Designing an antibody Fv against a bacterial PD(D/E)XK endonuclease domain-containing protein

Target sequence: MDHHTKTEGDLGVLKAQVDLYTKGYMILLPHTEHAPFDLVIYKNGVFKRVQVKYREVSSKEILEIRFRSVYSNTKGIVSTDVNKDEIDVYCVYCPNTDECYYFNPKKLHNKSLNLRVEIPKNNQLAHIKYASDYREVP

Starting Fv, with the heavy chain (HC) and light chain (LC) each numbered sequentially: VH: EVQLVQSGAEVKKPGASVKVSCKASGYTFTSYLLHWVRQAPGQGLEWIGYILPQWNVITYRRKFQGRVTMTADTSTSTVYMELSSLRSEDTAVYYCARFDPGTLALLYWGQGTLVTVSS VL: DVQVTQSPSSLSASVGDRVTITCRSSQSLLGTDGKNRLSWYLHKPGKAPQLLIYEASNRASGVPDRFSGSGSGTDFTLTISSLQPEDFATYYCQQTYGFPWTFGQGTKVEIK

Predicted complex (target, then binder):
């Protein structure tokens, strides 16, 4: 399907809503602009604030999860950290796998995390982290 | 009462396409995931994918990617599943089924549509 | 992808028999909410599948008490405590832990 009328970020949020809905969460959306999160999930008396990002795989089937935003403006390069105090769940939608991956921002110690999206055939990489291990809301 | 009514049986030749419809009633059409599941003769059930009509959000099982297209027409409360480049192994009964948030399962099913692919 | 495998593929039984069917998953289906993403369906030729059990152990509305589900994680069981004439059918487990959703190969329960 051609999705040119929607931004990649919008598609990511829609895919996350479906994934979370099928996991049994109630989806609550901020009524106003500029909320520090994209949506809130509710289940069994617990609310969690979710930020969603859209990320394609890079070369060699690696999904890079960045916990620091980097952008340019007229004054130069700007880098900002994920606000761990305002976000409970960091969600990444990957269009290449068509799956959502979930992280606890408070347990992320590095500025980025590289995940392999395929299980290696040679079983060589005990130090490698796999996207498939992050499919549940923490 | 939730109802899903599917189009009738089809006979197709290899290489052709088939488009199966699923007309929904008794619920808010746009707000629920509608899934497609098939069963080939002598085989088990196989999930094909889903569509959420409200925002046209779709997932296909990878083996069908590139051959399957799901669409929704909100004016008629109907979902369509089109499967192209048909092969004899695509002979199956095709079901639409609605996801149920209360059970997190496929609670409501259409009656099924037999698609036969033969030379 | 998550795979589920049923055992046995078929069985013969008489009315009144206790029947058990197992479903084994290639990975845990237990969510962080403590609920298993495993459902059981009944399927008869010419009919749509019917949901029997959801979340491993909950009976769907209208399903008789003789049907029960148990298990957690990777190993699940459907039990029919006293088989009735209408229970001769094929039974499927299904995981809904993640897409693609997958079904077991089915267990055909036949009259002896």
């Amino acid at each position: 399907m051609d999705h040119h009328t929607k931004t990649e970020g919008d598609l990511g949020v829609l895919k996350a809503q479906v994934d979370l809905y099928t996991k049994g969460y109630m989806i609550l959306l901020p009524h106003t602009e500029h909320a520090p999160f994209d949506l809130v999930i509710y289940k069994n008396g617990v609310f969690k604030r979710v930020q969603v990002k859209y990320r394609e795989v890079s070369s060699k089937e690696i999904l890079e999860i960045r916990f620091r935003s980097v952008y340019s403006n007229t004054k130069g390069i700007v880098s900002t950290d994920v606000n761990k105090d305002e976000i409970d769940v960091y969600c990444v939608y990957c269009p290449n796998t068509d799956e959502c991956y979930y992280f606890n921002p408070k347990k992320l110690h590095n500025k980025s995390l590289n995940l392999r999206v395929e299980i290696p055939k040679n079983n060589q990489l005990a130090h490698i982290k796999y996207a498939s291990d992050y499919r549940e809301v923490p | 009462e939730v109802q899903l009514v599917q189009s009738g049986a089809e006979v197709k030749k290899p290489g052709a396409s088939v488009k199966v419809s699923c007309k929904a009633s008794g619920y808010t059409f746009t707000s629920y995931l509608l899934h497609w599941v098939r069963q080939a003769p002598g085989q088990g059930l196989e999930w094909i994918g889903y569509i959420l009509p409200q925002w046209n959000v779709i997932t296909y099982r990878r083996k069908f990617q590139g051959r399957v297209t799901m669409t929704a027409d909100t004016s008629t409360s109907t979902v369509y599943m089109e499967l192209s480049s048909l092969r004899s192994e695509d002979t199956a009964v095709y079901y639409c089924a609605r996801f149920d948030p209360g059970t997190l399962a496929l609670l409501y099913w259409g009656q099924g549509t037999l698609v036969t692919v033969s030379s | 992808d998550v795979q589920v495998t049923q055992s046995p593929s078929s069985l013969s039984a008489s009315v009144g028999d206790r029947v058990t069917i197992t479903c084994r998953s290639s990975q845990s289906l237990l969510g962080t909410d403590g609920k298993n993403r495993l459902s059981w369906y009944l399927h008869k030729p010419g009919k749509a599948p019917q949901l029997l059990i959801y979340e491993a152990s909950n009976r769907a509305s209208g399903v008789p008490d003789r049907f029960s589900g148990s298990g957690s994680g990777t190993d699940f069981t459907l039990t029919i405590s006293s088989l009735q004439p209408e229970d001769f059918a094929t039974y499927y487990c299904q995981q809904t832990y993640g897409f693609p959703w997958t079904f077991g190969q089915g267990t055909k329960v036949e009259i002896k």

All structures and binding effects here are computed predictions, not measurements.

(1) Q: Does LC Y97W strengthen binding to the target? A: Yes, it is predicted to. In CDR-L3, the tyrosine rests against target E136. Tryptophan keeps that contact, adds a hydrogen bond to E136 and reaches target R135, while LC T32 also settles against E136. The broader ring probably covers this target loop better. This mutant becomes the current lead.

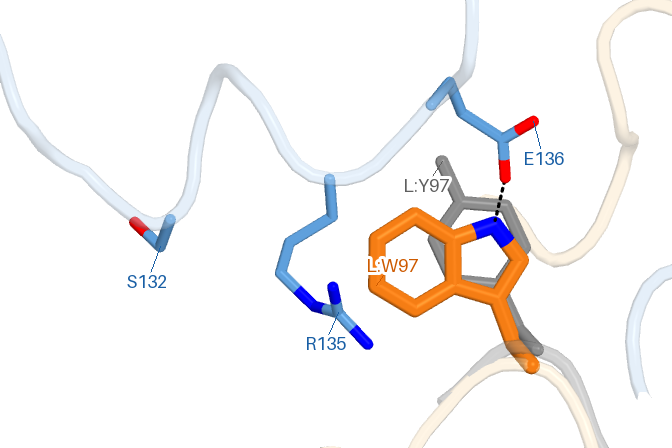
LC Y97W, with the old side chain in gray, the new one in orange and target S132, R135 and E136 in blue. These views use one predicted model apiece and draw its polar contacts as dashes; the text counts only contacts that most of the models share.

(2) Q: Does binding get worse or better with LC F99S? A: Most likely neither, in the model. The CDR-L3 phenylalanine lies against target T22, whereas serine only grazes target E99. New HC contacts with target V18, Y21 and K23 may offset the lost ring. The mutation is not kept.

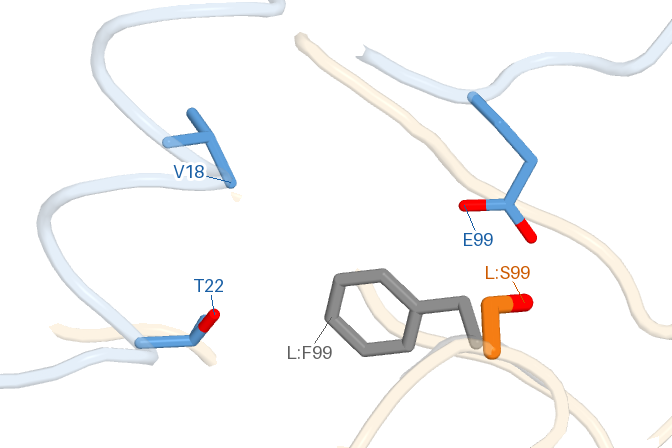
LC F99S beside target V18, T22 and E99.

(3) Q: What is the verdict on HC F99T: a help, a hindrance or neither? A: A major predicted hindrance. This CDR-H3 phenylalanine presses against Y21 and T22 on a target helix. With threonine, the Fv cannot be placed reliably, perhaps because a short, polar side chain leaves the ring's space unfilled. The phenylalanine stays.

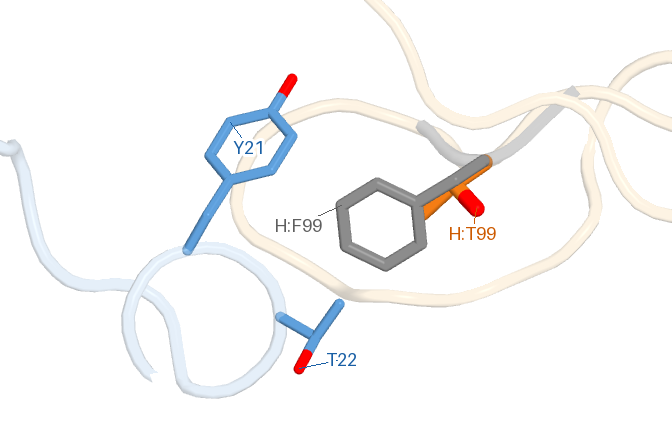
HC F99T laid onto the earlier design's pose, with target Y21 and T22.

(4) Q: Does HC S31G make binding stronger? A: No, predicted binding stays about the same. Serine and glycine both merely brush target Y21 from CDR-H1, so the hydroxyl seems to contribute little. Elsewhere, LC W97 loses its hydrogen bond to target E136. The current lead is unchanged.

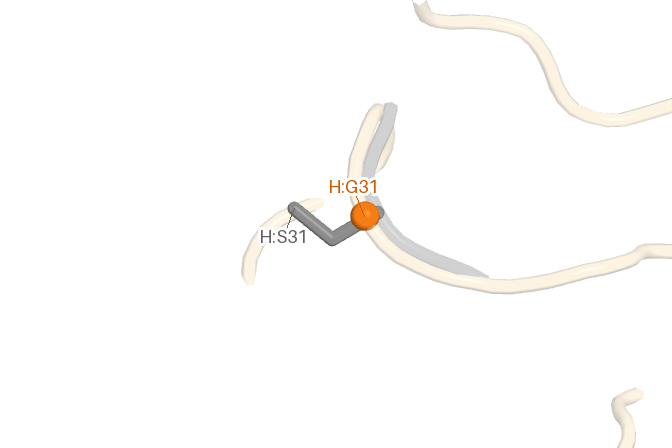
A close-up of HC S31G.

(5) Q: Is binding worse or better with HC Y50W? A: Much worse, by the prediction. The CDR-H2 tyrosine sits against target V18, and the mutant has no dependable binding geometry. Tryptophan is also aromatic, but its double ring may be too wide for this spot on the helix. The tyrosine is retained.

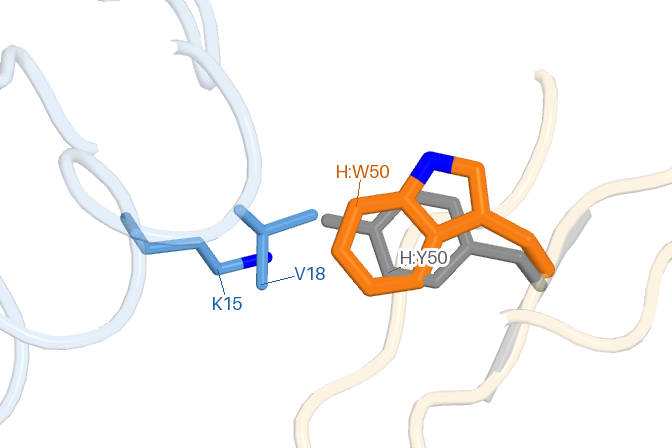
HC Y50W with target K15 and V18.

(6) Q: Is HC L52H a help, a hindrance or neither? A: A help, as modelled. Both leucine and histidine make only marginal contact with target V18 from CDR-H2. Nearby HC W55 gains contact with V18, while LC W97 loses its contact with target R135 and its hydrogen bond to E136. These mixed changes do not clearly explain the gain. The current lead now carries LC Y97W + HC L52H.

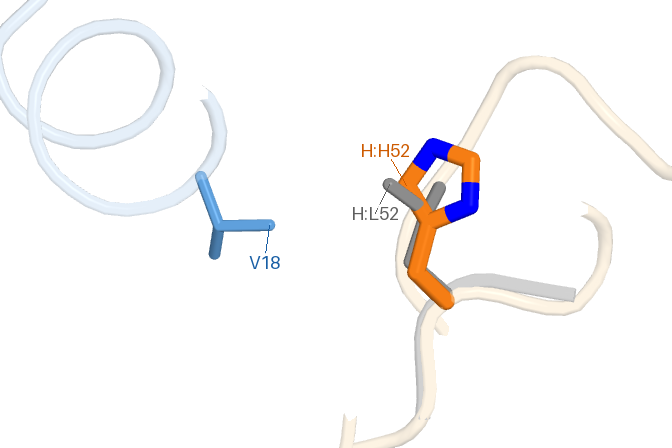
HC L52H near target V18.

(7) Q: Does HC L33T tighten binding? A: No, binding is expected to get far weaker. The CDR-H1 leucine spans target V18 and Y21, about one helical turn apart. Threonine yields no convincing bound arrangement, and is plausibly too short and polar for this hydrophobic patch. The current lead keeps its leucine.

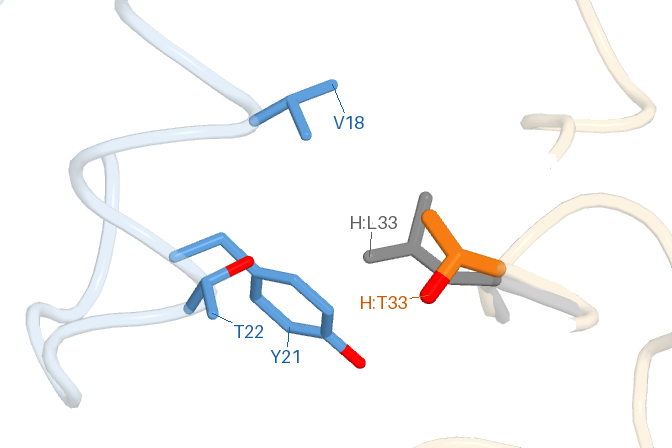
HC L33T laid onto the earlier design's pose, with target V18, Y21 and T22.

(8) Q: Does the HC L104P mutant bind worse or better? A: Worse, the model suggests. In CDR-H3, leucine rests on target G24, just past the end of the helix. Proline gives that up and only skims target T22. Its ring has less reach and constrains the backbone, and either could account for the loss. The mutation is dropped.

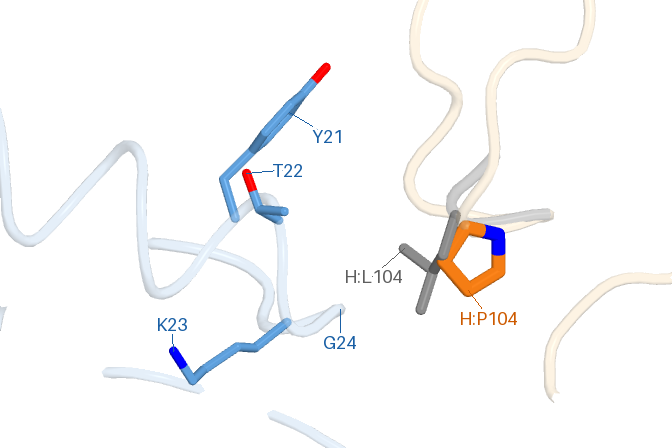
HC L104P with target Y21, T22, K23 and G24.

(9) Q: And HC L104N: help, hindrance or neither? A: A large hindrance to predicted binding. Leucine's contact with target G24 gives way to a complex too uncertain to interpret. Asparagine is close to leucine in size but polar. Together with the proline result, this suggests that the position needs both reach and a nonpolar tip. Leucine stays.

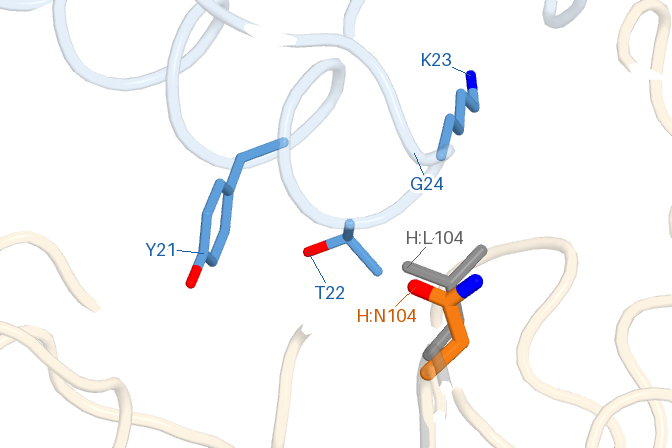
HC L104N with target Y21, T22, K23 and G24.

(10) Q: Does HC W55L strengthen binding? A: No, computed binding is about the same. The CDR-H2 tryptophan covers target L14, Q17 and V18, while leucine reaches only L14. A smaller hydrophobic contact appears to suffice here, so a broad footprint need not mean a residue is essential. The current lead keeps tryptophan.

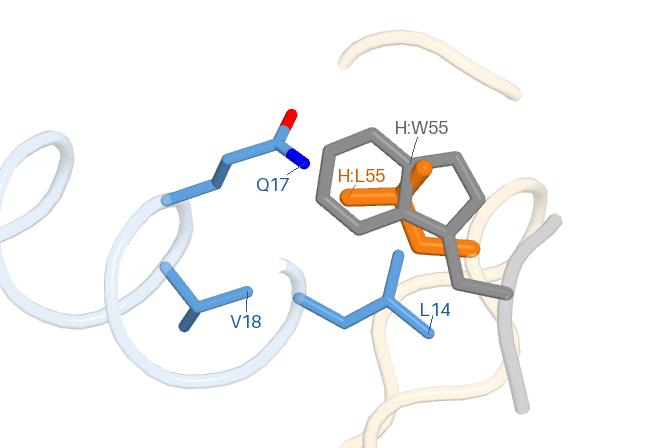
HC W55L beside target L14, Q17 and V18.

(11) Q: With HC H52 now in place, does HC S31G make binding worse or better? A: Most likely neither, the model says. Serine only brushes target Y21, whereas glycine makes a backbone hydrogen bond to it. LC W97 also recovers its contact with target R135 and its hydrogen bond to E136. The extra contacts bring no clear benefit, and the mutation is left out.

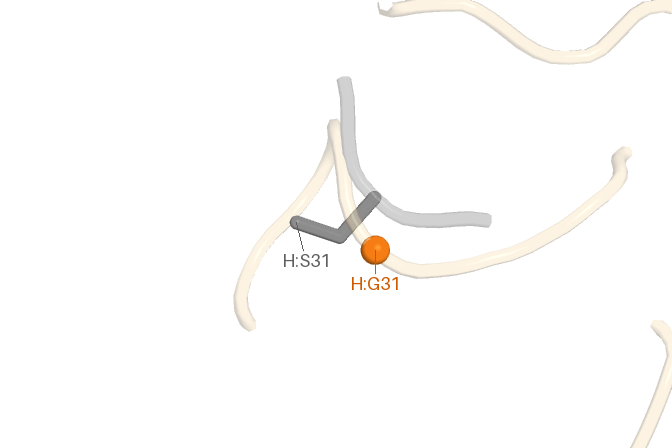
A close-up of HC S31G.

(12) Q: What about HC T59V: a help, a hindrance or neither? A: A severe hindrance, as computed. The CDR-H2 threonine hydrogen-bonds to target K15 and D98. Valine has nearly the same shape, with a methyl in place of the hydroxyl, yet the mutant cannot be positioned with confidence. That points to the hydrogen bonds as the important feature. Threonine remains.

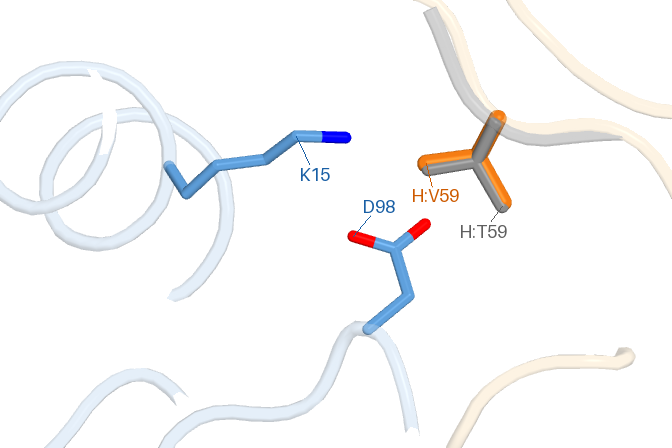
HC T59V with target K15 and D98.

(13) Q: Does HC P101A improve binding? A: No, predicted binding hardly moves. Alanine meets target Y21 from CDR-H3, as proline does. Elsewhere, HC L33, V57 and L104 lose contact with target Y21, V18 and G24 respectively, while LC W97 regains target R135 and its hydrogen bond to E136. These shifts may cancel out. The current lead stands.

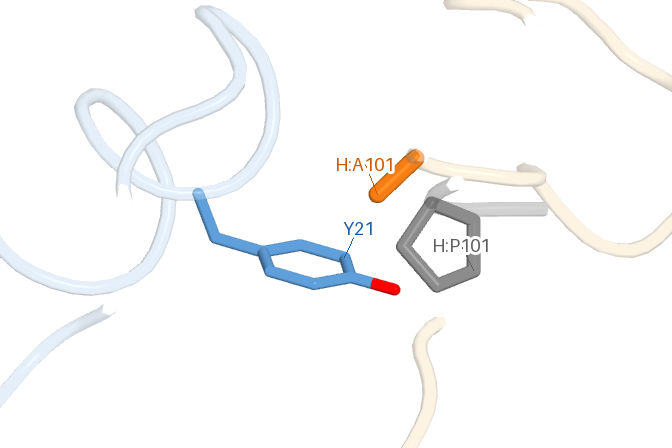
HC P101A next to target Y21.

(14) Q: Does binding get worse or better with LC G98R? A: Better, according to the prediction. The CDR-L3 glycine has no lasting contact with the target. Arginine forms a salt bridge with target E99 and lies along target R135, and LC W97 gains a backbone hydrogen bond to R135. These gains seem to outweigh both the like charge of R135 and the loss of hydrogen bonds from LC T32 and R37 to the target backbone at V137 and K23. The mutation joins the current lead.

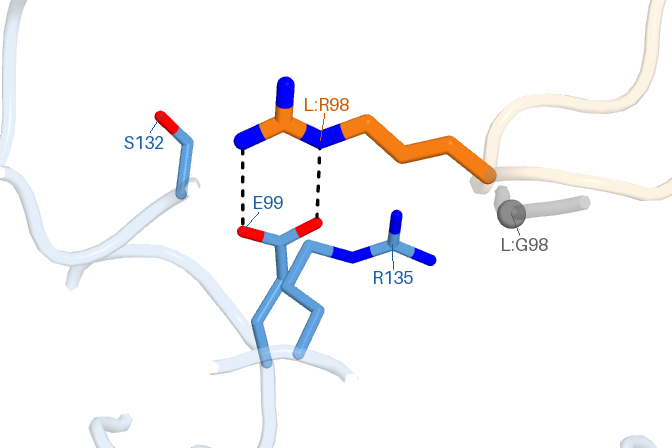
LC G98R with target E99, S132 and R135.

(15) Q: Is HC S31W a help, a hindrance or neither? A: Neither, really, in the model. In the current lead, serine already makes a backbone hydrogen bond to target Y21, and tryptophan simply preserves it. Since glycine is also neutral, the side chain here appears to matter little. Serine stays.

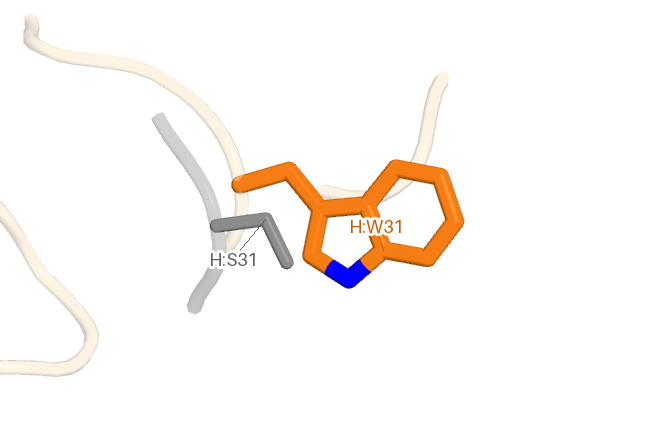
A close-up of HC S31W.

The best design overall is LC Y97W + HC L52H + LC G98R. It is predicted to bind far better than the starting Fv, with moderate confidence in the modelled interface.

Final sequence: VH: EVQLVQSGAEVKKPGASVKVSCKASGYTFTSYLLHWVRQAPGQGLEWIGYIHPQWNVITYRRKFQGRVTMTADTSTSTVYMELSSLRSEDTAVYYCARFDPGTLALLYWGQGTLVTVSS VL: DVQVTQSPSSLSASVGDRVTITCRSSQSLLGTDGKNRLSWYLHKPGKAPQLLIYEASNRASGVPDRFSGSGSGTDFTLTISSLQPEDFATYYCQQTWRFPWTFGQGTKVEIK

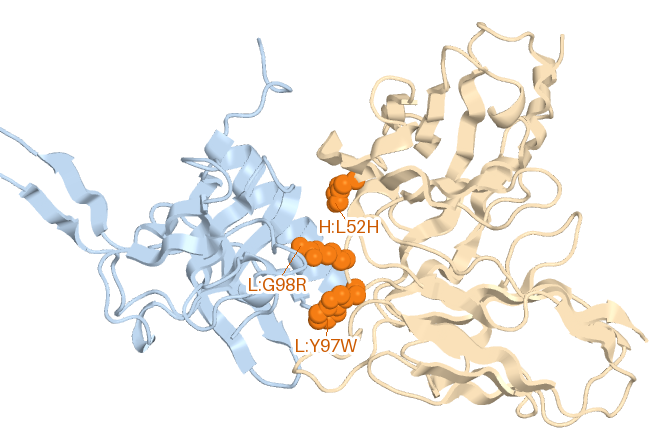
The final complex, with the target in pale blue, the binder in pale orange and the mutated side chains as orange spheres.

So what does this target want? The predictions favor well-fitted hydrophobic side chains along its helix at V18, Y21 and T22 and onward to G24: leucine at HC 33, tyrosine at HC 50, phenylalanine at HC 99 and leucine at HC 104. They also favor a hydroxyl at HC 59 to hydrogen-bond with target K15 and D98.

The predicted gains come from tryptophan at LC 97 against target R135 and E136, arginine at LC 98 paired with target E99 and, for less clear reasons, histidine at HC 52. HC 31, 55 and 101 and LC 99 tolerate the replacements tried. The predictions argue against smaller or more polar residues at HC 33 and 99, tryptophan at HC 50, proline or asparagine at HC 104, and removing the hydroxyl at HC 59.